Q: What surface does the binder cover on this target, the ChrR-like cupin domain-containing protein from Conexibacter?

Target: MPKELTRLYPEDIARLDPTPMPGWDGVEQRLLARDPDNGSVTARVDVRAGAAVETASSEGWRETFVLAGALLLDGRSFAAGAYLCRPPGEGEQAVAAEEGAVVLQLREVNGALDKPAVALTAEEVDALPWTQKPDGTPGQAFEKILTRGPSGSFARVLRLDGVTPGVALHTYDEDCLVLAGACRVGDETHVAGTYTFNPAGTPHGPFAFIEPLRCVEFANHPPEATTAADSET

Starting minibinder: MRYRVDFTEEEREEVINFLRDLVDDLEDEERPSRRRVRRYERIVRRARDFFEENEDDFEDVRDEFDDLLRRLRRLRRR

Structure prediction before any mutation:
């Protein structure tokens, strides 16, 4: 069963039960979306102040976006706004959070197989260019590409100073977390801390402007078709 | 219900036009991979199922979805 259409407000996330985070000893997570068949997840992770952990290698891709505090890794500080994309099979890493951290983490068995690995501090992300969002209103919708794979997978920060009215859908699975501001989506208002997962082909909207918005988005492709789907030809 | 999505006729047309453009583009390719055709077929089915579950006026667009899926099945069989 793939990750399903999900909409979680900040208060919904706060009510989720913490569970142990695999590979981060003594660290807890709140699962936002989960594929129960292959174990892919999107999680909010709260790392206590003074934590020092030896992470385990992963069988899948790992993407981390820092929401608050900082992670210290390989002598570098990854503060709020930082982004890491790690390939499968990388060895253990020492990670510290002297003053604590909150991160959004995607652990993908299938969907991030082609994203280039990167480790960008908040300052390095700040230095990336804002460019026109391809389908956005000119001069009002900008993106900052954190990484992009050959398949069209990506991670990006969006800055929306306006929205194009109407309905969107896309050919990828989308994880989105609102970082600041607000946007109307259908009869809902998505504010800072709102998480959504839109499976590929799911219509969403119509959109309306409320105030300037920033969000982080992750585009991954749906899992490969099963053998049964192939036999329908 | 408050969880239902009530798209206007114009908004439904936007969704259908997006999907039609995807299928048109795929048909215009010389040799689209069978994997990509199957992926787009799943995408069109997802959108159809969404409308069927969440729209009172699904019957108005049912034939459009059926046509798109028929076209994708033809491409898959090549």
């Amino acid at each position: 069963m793939p990750k399903e259409l999900t909409r979680l407000y900040p208060e919904d996330i706060a009510r989720l039960d913490p569970t142990p985070m695999p590979g981060w000893d003594g660290v807890e997570q709140r699962l936002l979306a989960r594929d129960p068949d292959n174990g892919s997840v999107t999680a909010r992770v709260d790392v206590r102040a003074g934590a020092a952990v030896e992470t385990a290698s992963s069988e899948g891709w790992r993407e981390t976006f820092v929401l608050a505090g900082a992670l210290l890794l390989d002598g570098r500080s990854f503060a709020a706004g930082a982004y890491l994309c790690r390939p499968p099979g990388e060895g253990e890493q020492a990670v510290a959070a002297e003053e604590g951290a909150v991160v959004l983490q995607l652990r993908e068995v299938n969907g991030a197989l082609d994203k280039p690995a990167v480790a960008l501090t908040a300052e390095e992300v700040d230095a990336l260019p804002w460019t026109q969002k391809p389908d956005g209103t000119p001069g009002q919708a900008f993106e900052k590409i954190l990484t992009r794979g050959p398949s069209g997978s990506f991670a990006r920060v969006l800055r929306l100073d306006g929205v194009t009215p109407g309905v969107a859908l896309h050919t990828y699975d989308e994880d989105c977390l609102v970082l600041a501001g607000a946007c109307r989506v259908g009869d809902e208002t998505h504010v800072a801390g709102t998480y959504t997962f839109n499976p590929a082909g799911t219509p969403h909207g119509p959109f309306a402007f409320i105030e300037p918005l920033r969000c982080v988005e992750f585009a991954n492709h749906p899992p490969e078709a099963t053998t049964a789907a192939d036999s329908e030809t | 219900m408050r969880y239902r999505v009530d798209f206007t006729e114009e908004e439904r047309e936007e969704v259908i036009n997006f999907l039609r453009d995807l299928v048109d583009d795929l048909e215009d390719e010389e040799r689209p991979s069978r994997r990509r055709v199957r992926r787009y077929e799943r995408i069109v089915r997802r959108a159809r199922d969404f409308f069927e579950e969440n729209e009172d006026d699904f019957e108005d667009v049912r034939d459009e979805f059926d046509d798109l899926l028929r076209r994708l099945r033809r491409l898959r069989r090549r």

A: Its two helices lie mostly across loops, around target V167 to T171, P199 to P206 and H221 onward. All structures and outcomes here are computed predictions, not measurements. Each variant is compared with the template, the best design so far. Residues numbered above 78 are the target's, and the rest are the binder's unless stated.

Q: What comes of E14Q and F51L? E14 hydrogen-bonds to the V167 backbone, and F51 rests on P203.

A: This variant is expected to be a stronger binder and becomes the template. Both contacts persist, while F18 gains H170 and A47 gains P203. The pair may let the helices settle closer.

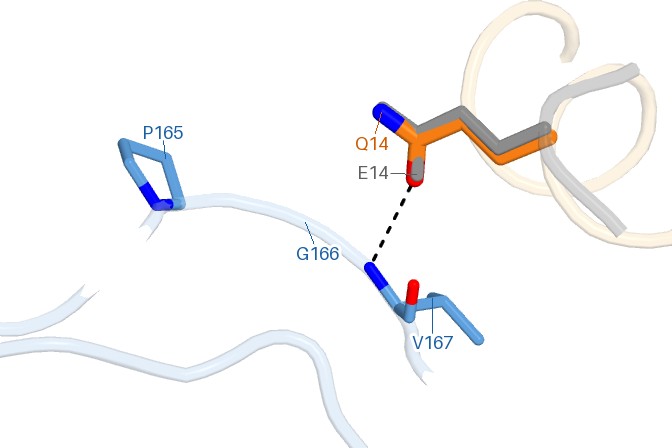
E14Q near target G166 and V167, with the old side chain gray, the new one orange and target residues blue. In every panel, a dashed line is a polar contact in that particular model; the text counts only contacts that most of the models share.

Q: Next come Y3A, F7K, L22K and F50M. Y3 touches target R7; F7 meets V167, P203 and P206; L22 meets T171; and F50 covers target L5, T202 and P203.

A: A far weaker binder is expected. The pose shifts, A3 and K7 have no steady contact, and M50 loses target L5, though K22 keeps T171. Removing three aromatic rings probably costs too much nonpolar packing.

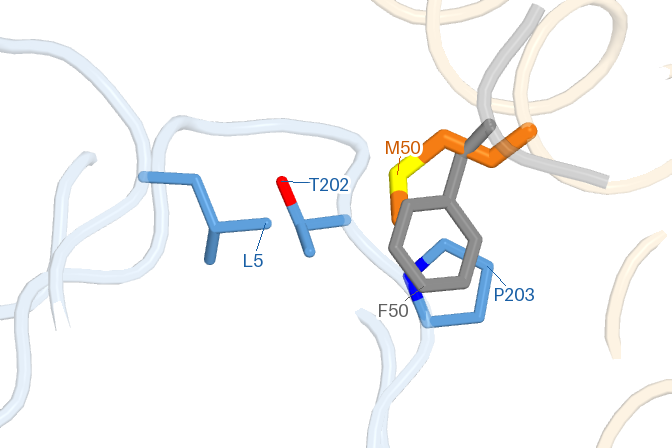
F50M with target L5, T202 and P203.

Q: And Y3R with I43Y? Y3 lies against target R7, and I43 against T171 and A200.

A: The variant is expected to bind more weakly. Y43 adds G201 and a hydrogen bond to the T171 backbone, but R3 disengages and A47 loses its backbone hydrogen bond with G201. The ring may be too bulky here.

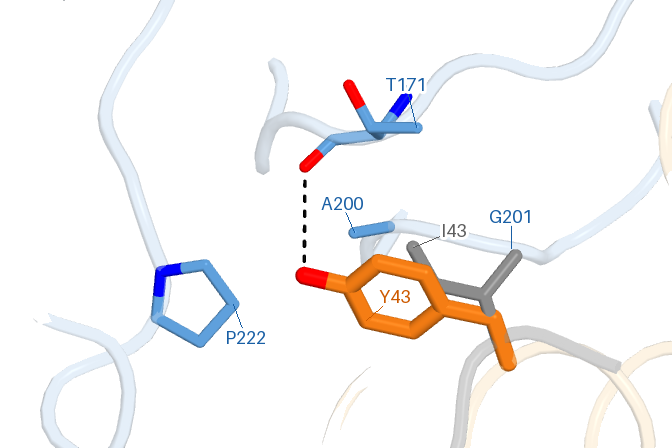
I43Y among target T171, A200, G201 and P222.

Q: What about F18Y, R35A, R39L and I43V? F18 spans L169 to T171, R35 touches E224 and pairs with D230, R39 has no steady partner, and I43 meets T171 and A200.

A: Together they give an expected stronger binder, the new template. Y18 keeps only L169 and A35 makes little contact, but L39 reaches P222 and A225, and V43 adds G201. Y40 also gains T171, and R42 gains P222. Better nonpolar fit is plausible, though no single replacement can be credited.

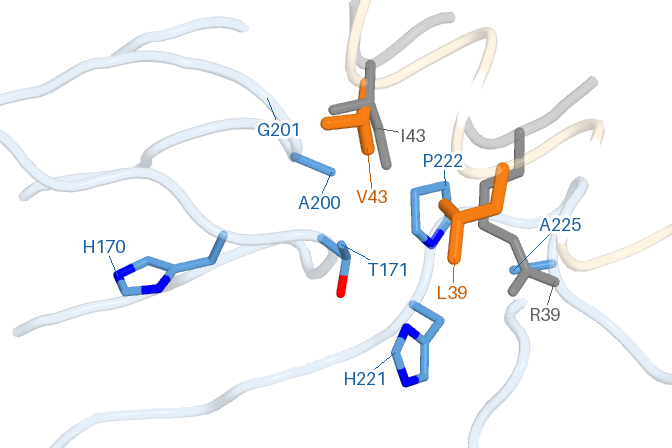
I43V and R39L near target T171, A200, G201, P222 and A225.

Q: Now E11D and R42K. E11 lies on V167 and P206, while R42 touches P222 and forms a salt bridge with E224.

A: Predicted binding is about the same, so the template stays. D11 keeps V167 and K42 keeps the salt bridge. Conserving both charges may be enough.

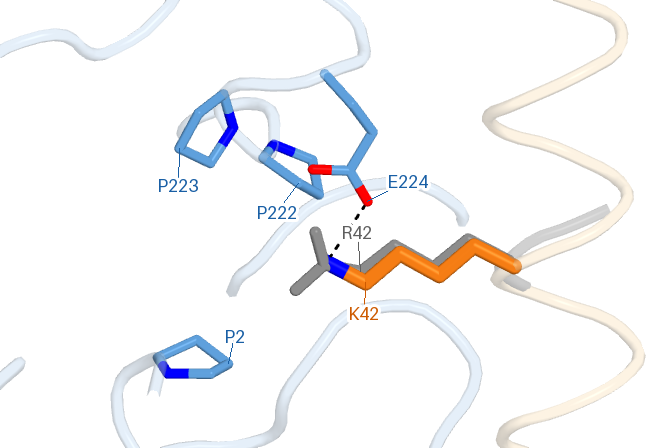
R42K near target P222 and E224.

Q: How do Y3L and F7G fare? Y3 contacts target L5, R7 and E188, and F7 covers V167, P203 and P206.

A: This is expected to be a much weaker binder. L3 only grazes P203 and H204, G7 has no steady contact, and R42's salt bridge goes. The rings probably anchor this end of the binder.

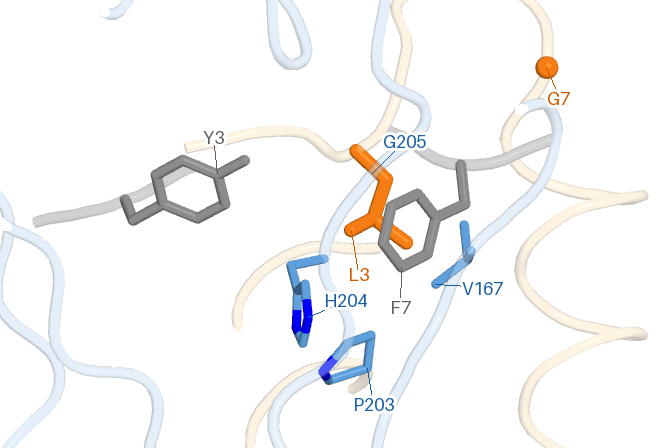
Y3L and F7G near target V167 and P203, with the old binder laid onto the new pose.

Q: Consider V15I and V43N. V15 touches L169 and P203, and V43 touches T171, A200 and G201.

A: Expected binding is far weaker. Yet I15 adds V167, and N43 keeps its neighbors and hydrogen-bonds to the G201 backbone. The contacts explain little, though burying a polar amide may cost more than that bond repays.

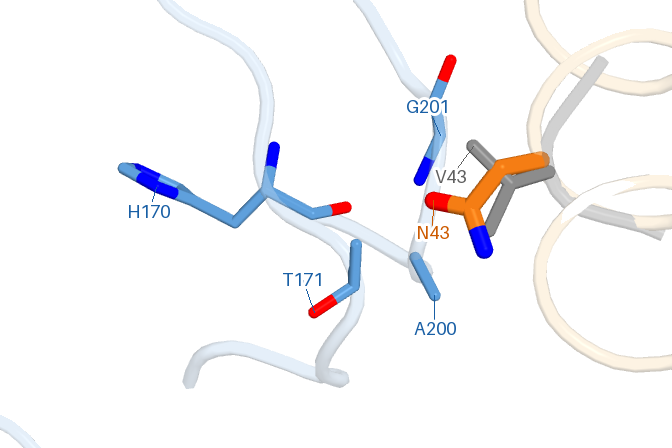
V43N beside target T171, A200 and G201.

Q: What of F7L, R46T, A47D and F50L? F7 and F50 both cover P203 and its surroundings, R46 lies along P199 and G201, and A47 touches P203 and bonds to G201, backbone to backbone.

A: They are expected to make a much weaker binder. L7 retains only P203, L50 only T202, and T46 hardly reaches the target. D47 stays against G201 and P203 without the hydrogen bond, perhaps a poor place for a charge.

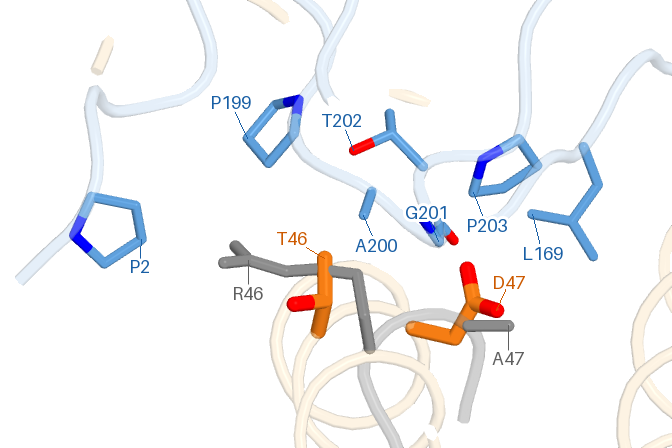
A47D and R46T along target P199 to P203.

Q: Suppose E11W, Q14F, Y40R and R42K come together. E11 meets V167 and P206, Q14 bonds to the V167 backbone, Y40 touches T171, and R42 meets P222 and E224.

A: Expect a far weaker binder, in a shifted pose. R40 loses T171, while K42 keeps the salt bridge. W11 and F14 both sit on V167, but Q14's hydrogen bond is gone and F7 loses V167 and P203. The new rings may crowd it out.

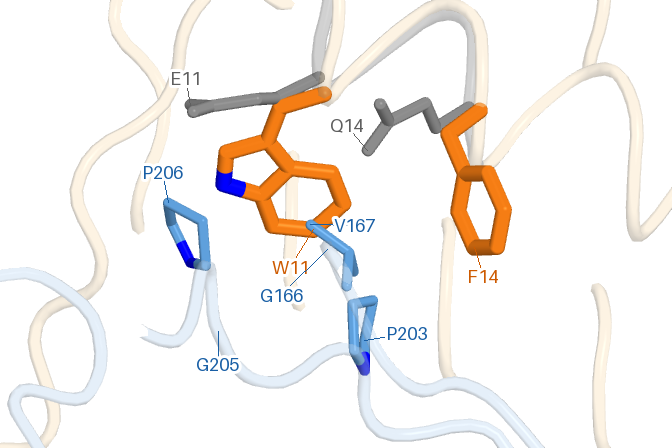
E11W and Q14F near target V167 and P203.

Q: And R4F with R46P? R4 just brushes D187, and R46 rests on P199 and G201.

A: Binding is predicted to be much weaker. F4 finds no steady partner, P46 scarcely touches the target, and V43 loses A200 and G201. Proline lacks a backbone NH and probably distorts the second helix.

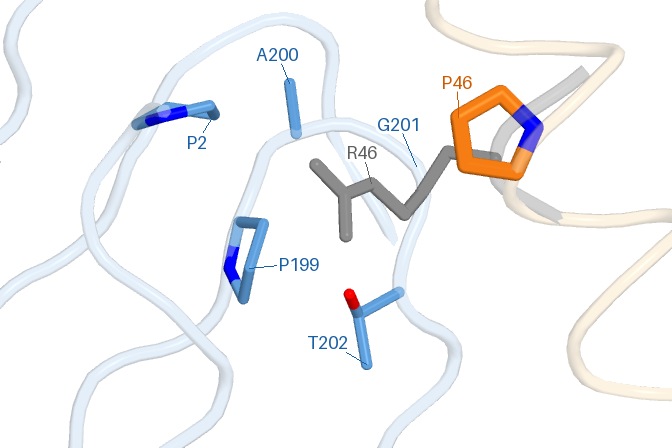
R46P beside target P199 to T202.

Q: What follows from E11K and R34F? E11 contacts V167 and P206, and R34 has no steady contact.

A: The expectation is a weaker binder. K11 keeps both partners and F34 reaches A229, but F7 loses P206 and A47 loses P203. Either replacement might disturb the seating on these prolines.

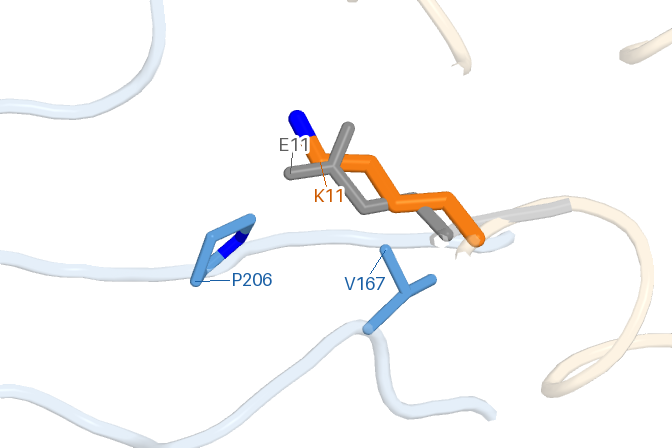
E11K with target V167 and P206.

Q: Take M1I and F50Y. M1 grazes target R7, and F50 covers target L5, T202 and P203.

A: Expected binding is essentially unchanged, and the template stays. I1 has no steady contact, and Y50 keeps all three partners, suggesting that either ring serves.

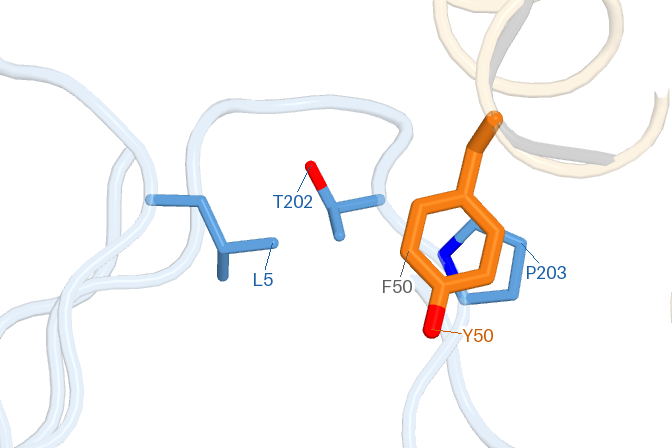
F50Y against target L5, T202 and P203.

Q: How about L39I, Y40Q, R42Y and R46S? L39 touches P222 and A225, Y40 touches T171, R42 meets P222 and E224, and R46 meets P199 and G201.

A: This combination is expected to be a far weaker binder. I39 loses P222, Q40 loses T171, and Y42 adds A200 but cannot form the salt bridge. S46 bonds to the A200 backbone, while A47's bond with G201 disappears. The additions apparently cannot offset the losses.

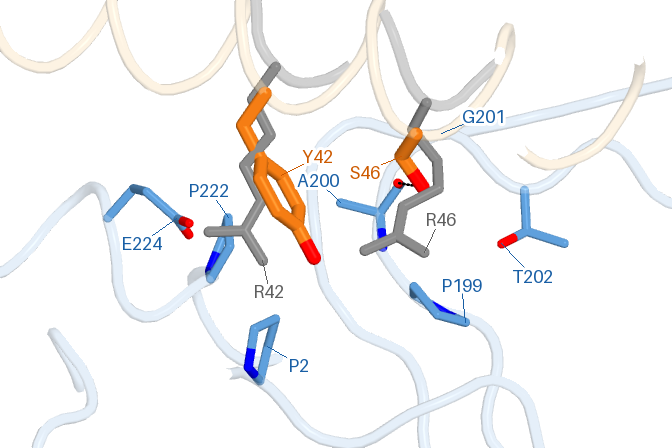
R42Y and R46S near target P199, A200, P222 and E224.

Q: What happens with Q14H and L22K? Q14 bonds to the V167 backbone, and L22 sits against T171.

A: A much weaker binder is predicted. H14 keeps the bond, but K22 hardly touches T171, and F7 and A47 each lose a proline contact. Lysine may suit this spot poorly, though it is never tried alone.

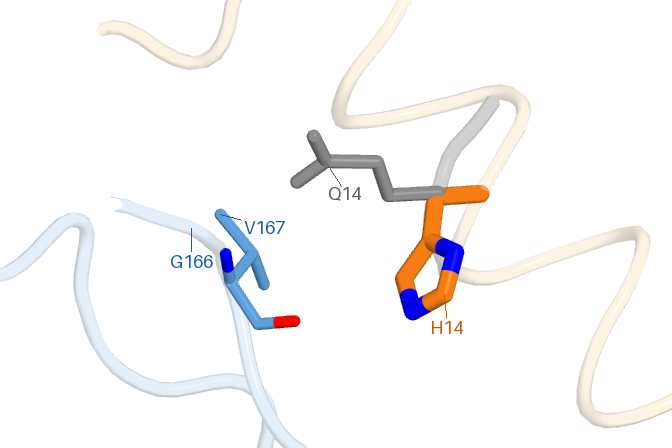
Q14H beside target G166 and V167.

Q: And Q14L, R34K, V43I and L51E? Q14 bonds to V167, R34 has no steady partner, V43 meets T171, A200 and G201, and L51 brushes P203.

A: The variant is expected to bind far more weakly. L14 trades the hydrogen bond for contact with G166, K34 reaches E232, I43 keeps the same neighbors, and E51 disengages. The lost bond may contribute, but the cause is not isolated.

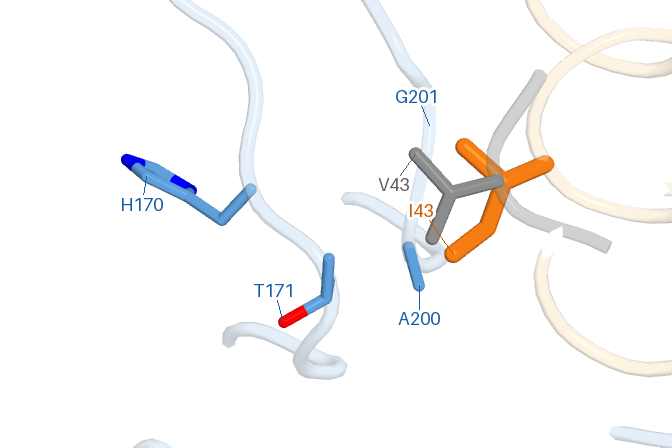
V43I near target T171, A200 and G201.

Q: What about R4T and A35V? R4 grazes D187, and A35 grazes E224 and T227.

A: It is expected to bind about as well as the template, which stays. T4 and V35 also make only glancing contact, so both positions seem peripheral.

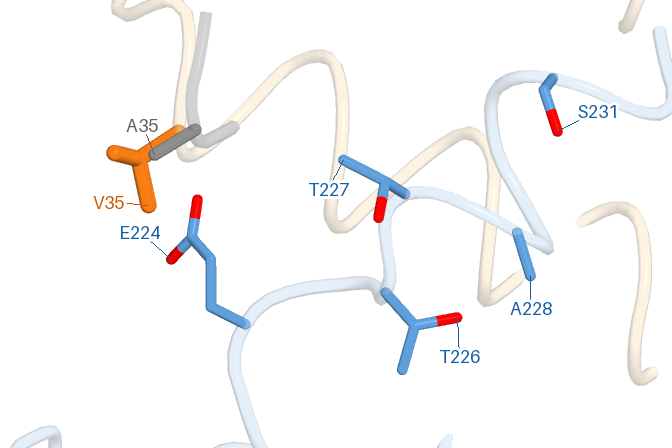
A35V near target E224 and T227.

Q: Which design is best overall?

A: The template carrying E14Q, F51L, F18Y, R35A, R39L and I43V. It is expected to be a far stronger binder than the start, with a confidently modelled interface.

Final design: MRYRVDFTEEEREQVINYLRDLVDDLEDEERPSRARVRLYERVVRRARDFLEENEDDFEDVRDEFDDLLRRLRRLRRR

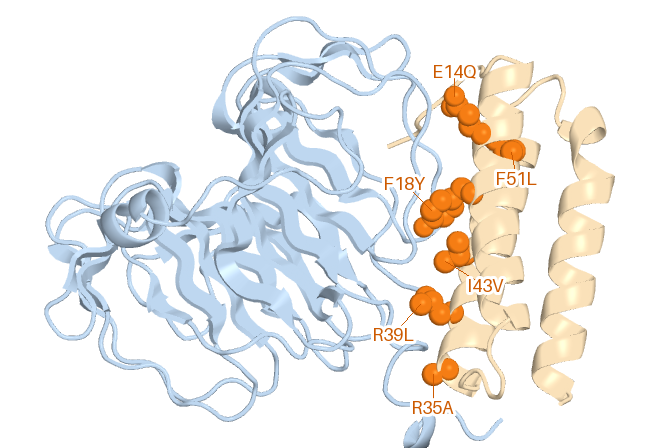
The final complex, with the target pale blue, the binder pale orange and side chains that differ from the start as orange spheres.

Q: What does this target want from a binder?

A: The predictions favor nonpolar cover for its loops: F7 over V167, P203 and P206, phenylalanine or tyrosine at 50 over P203, and Y3 by target L5 and R7. V15, Y18 and L19 cover L169, L22 and Y40 meet T171, and L39 meets P222. Compact V43 and A47 suit the backbone around G201, with long R46 alongside. Q14 supplies a hydrogen bond to V167, and a positive residue at 42 pairs with E224.

Since replacements always come in groups, the cautions are inferences. The predictions disfavor removing the rings at 3 and 7, lysine at 22, bulky or polar residues at 43, short side chains or proline at 46, and large rings at 11 and 14.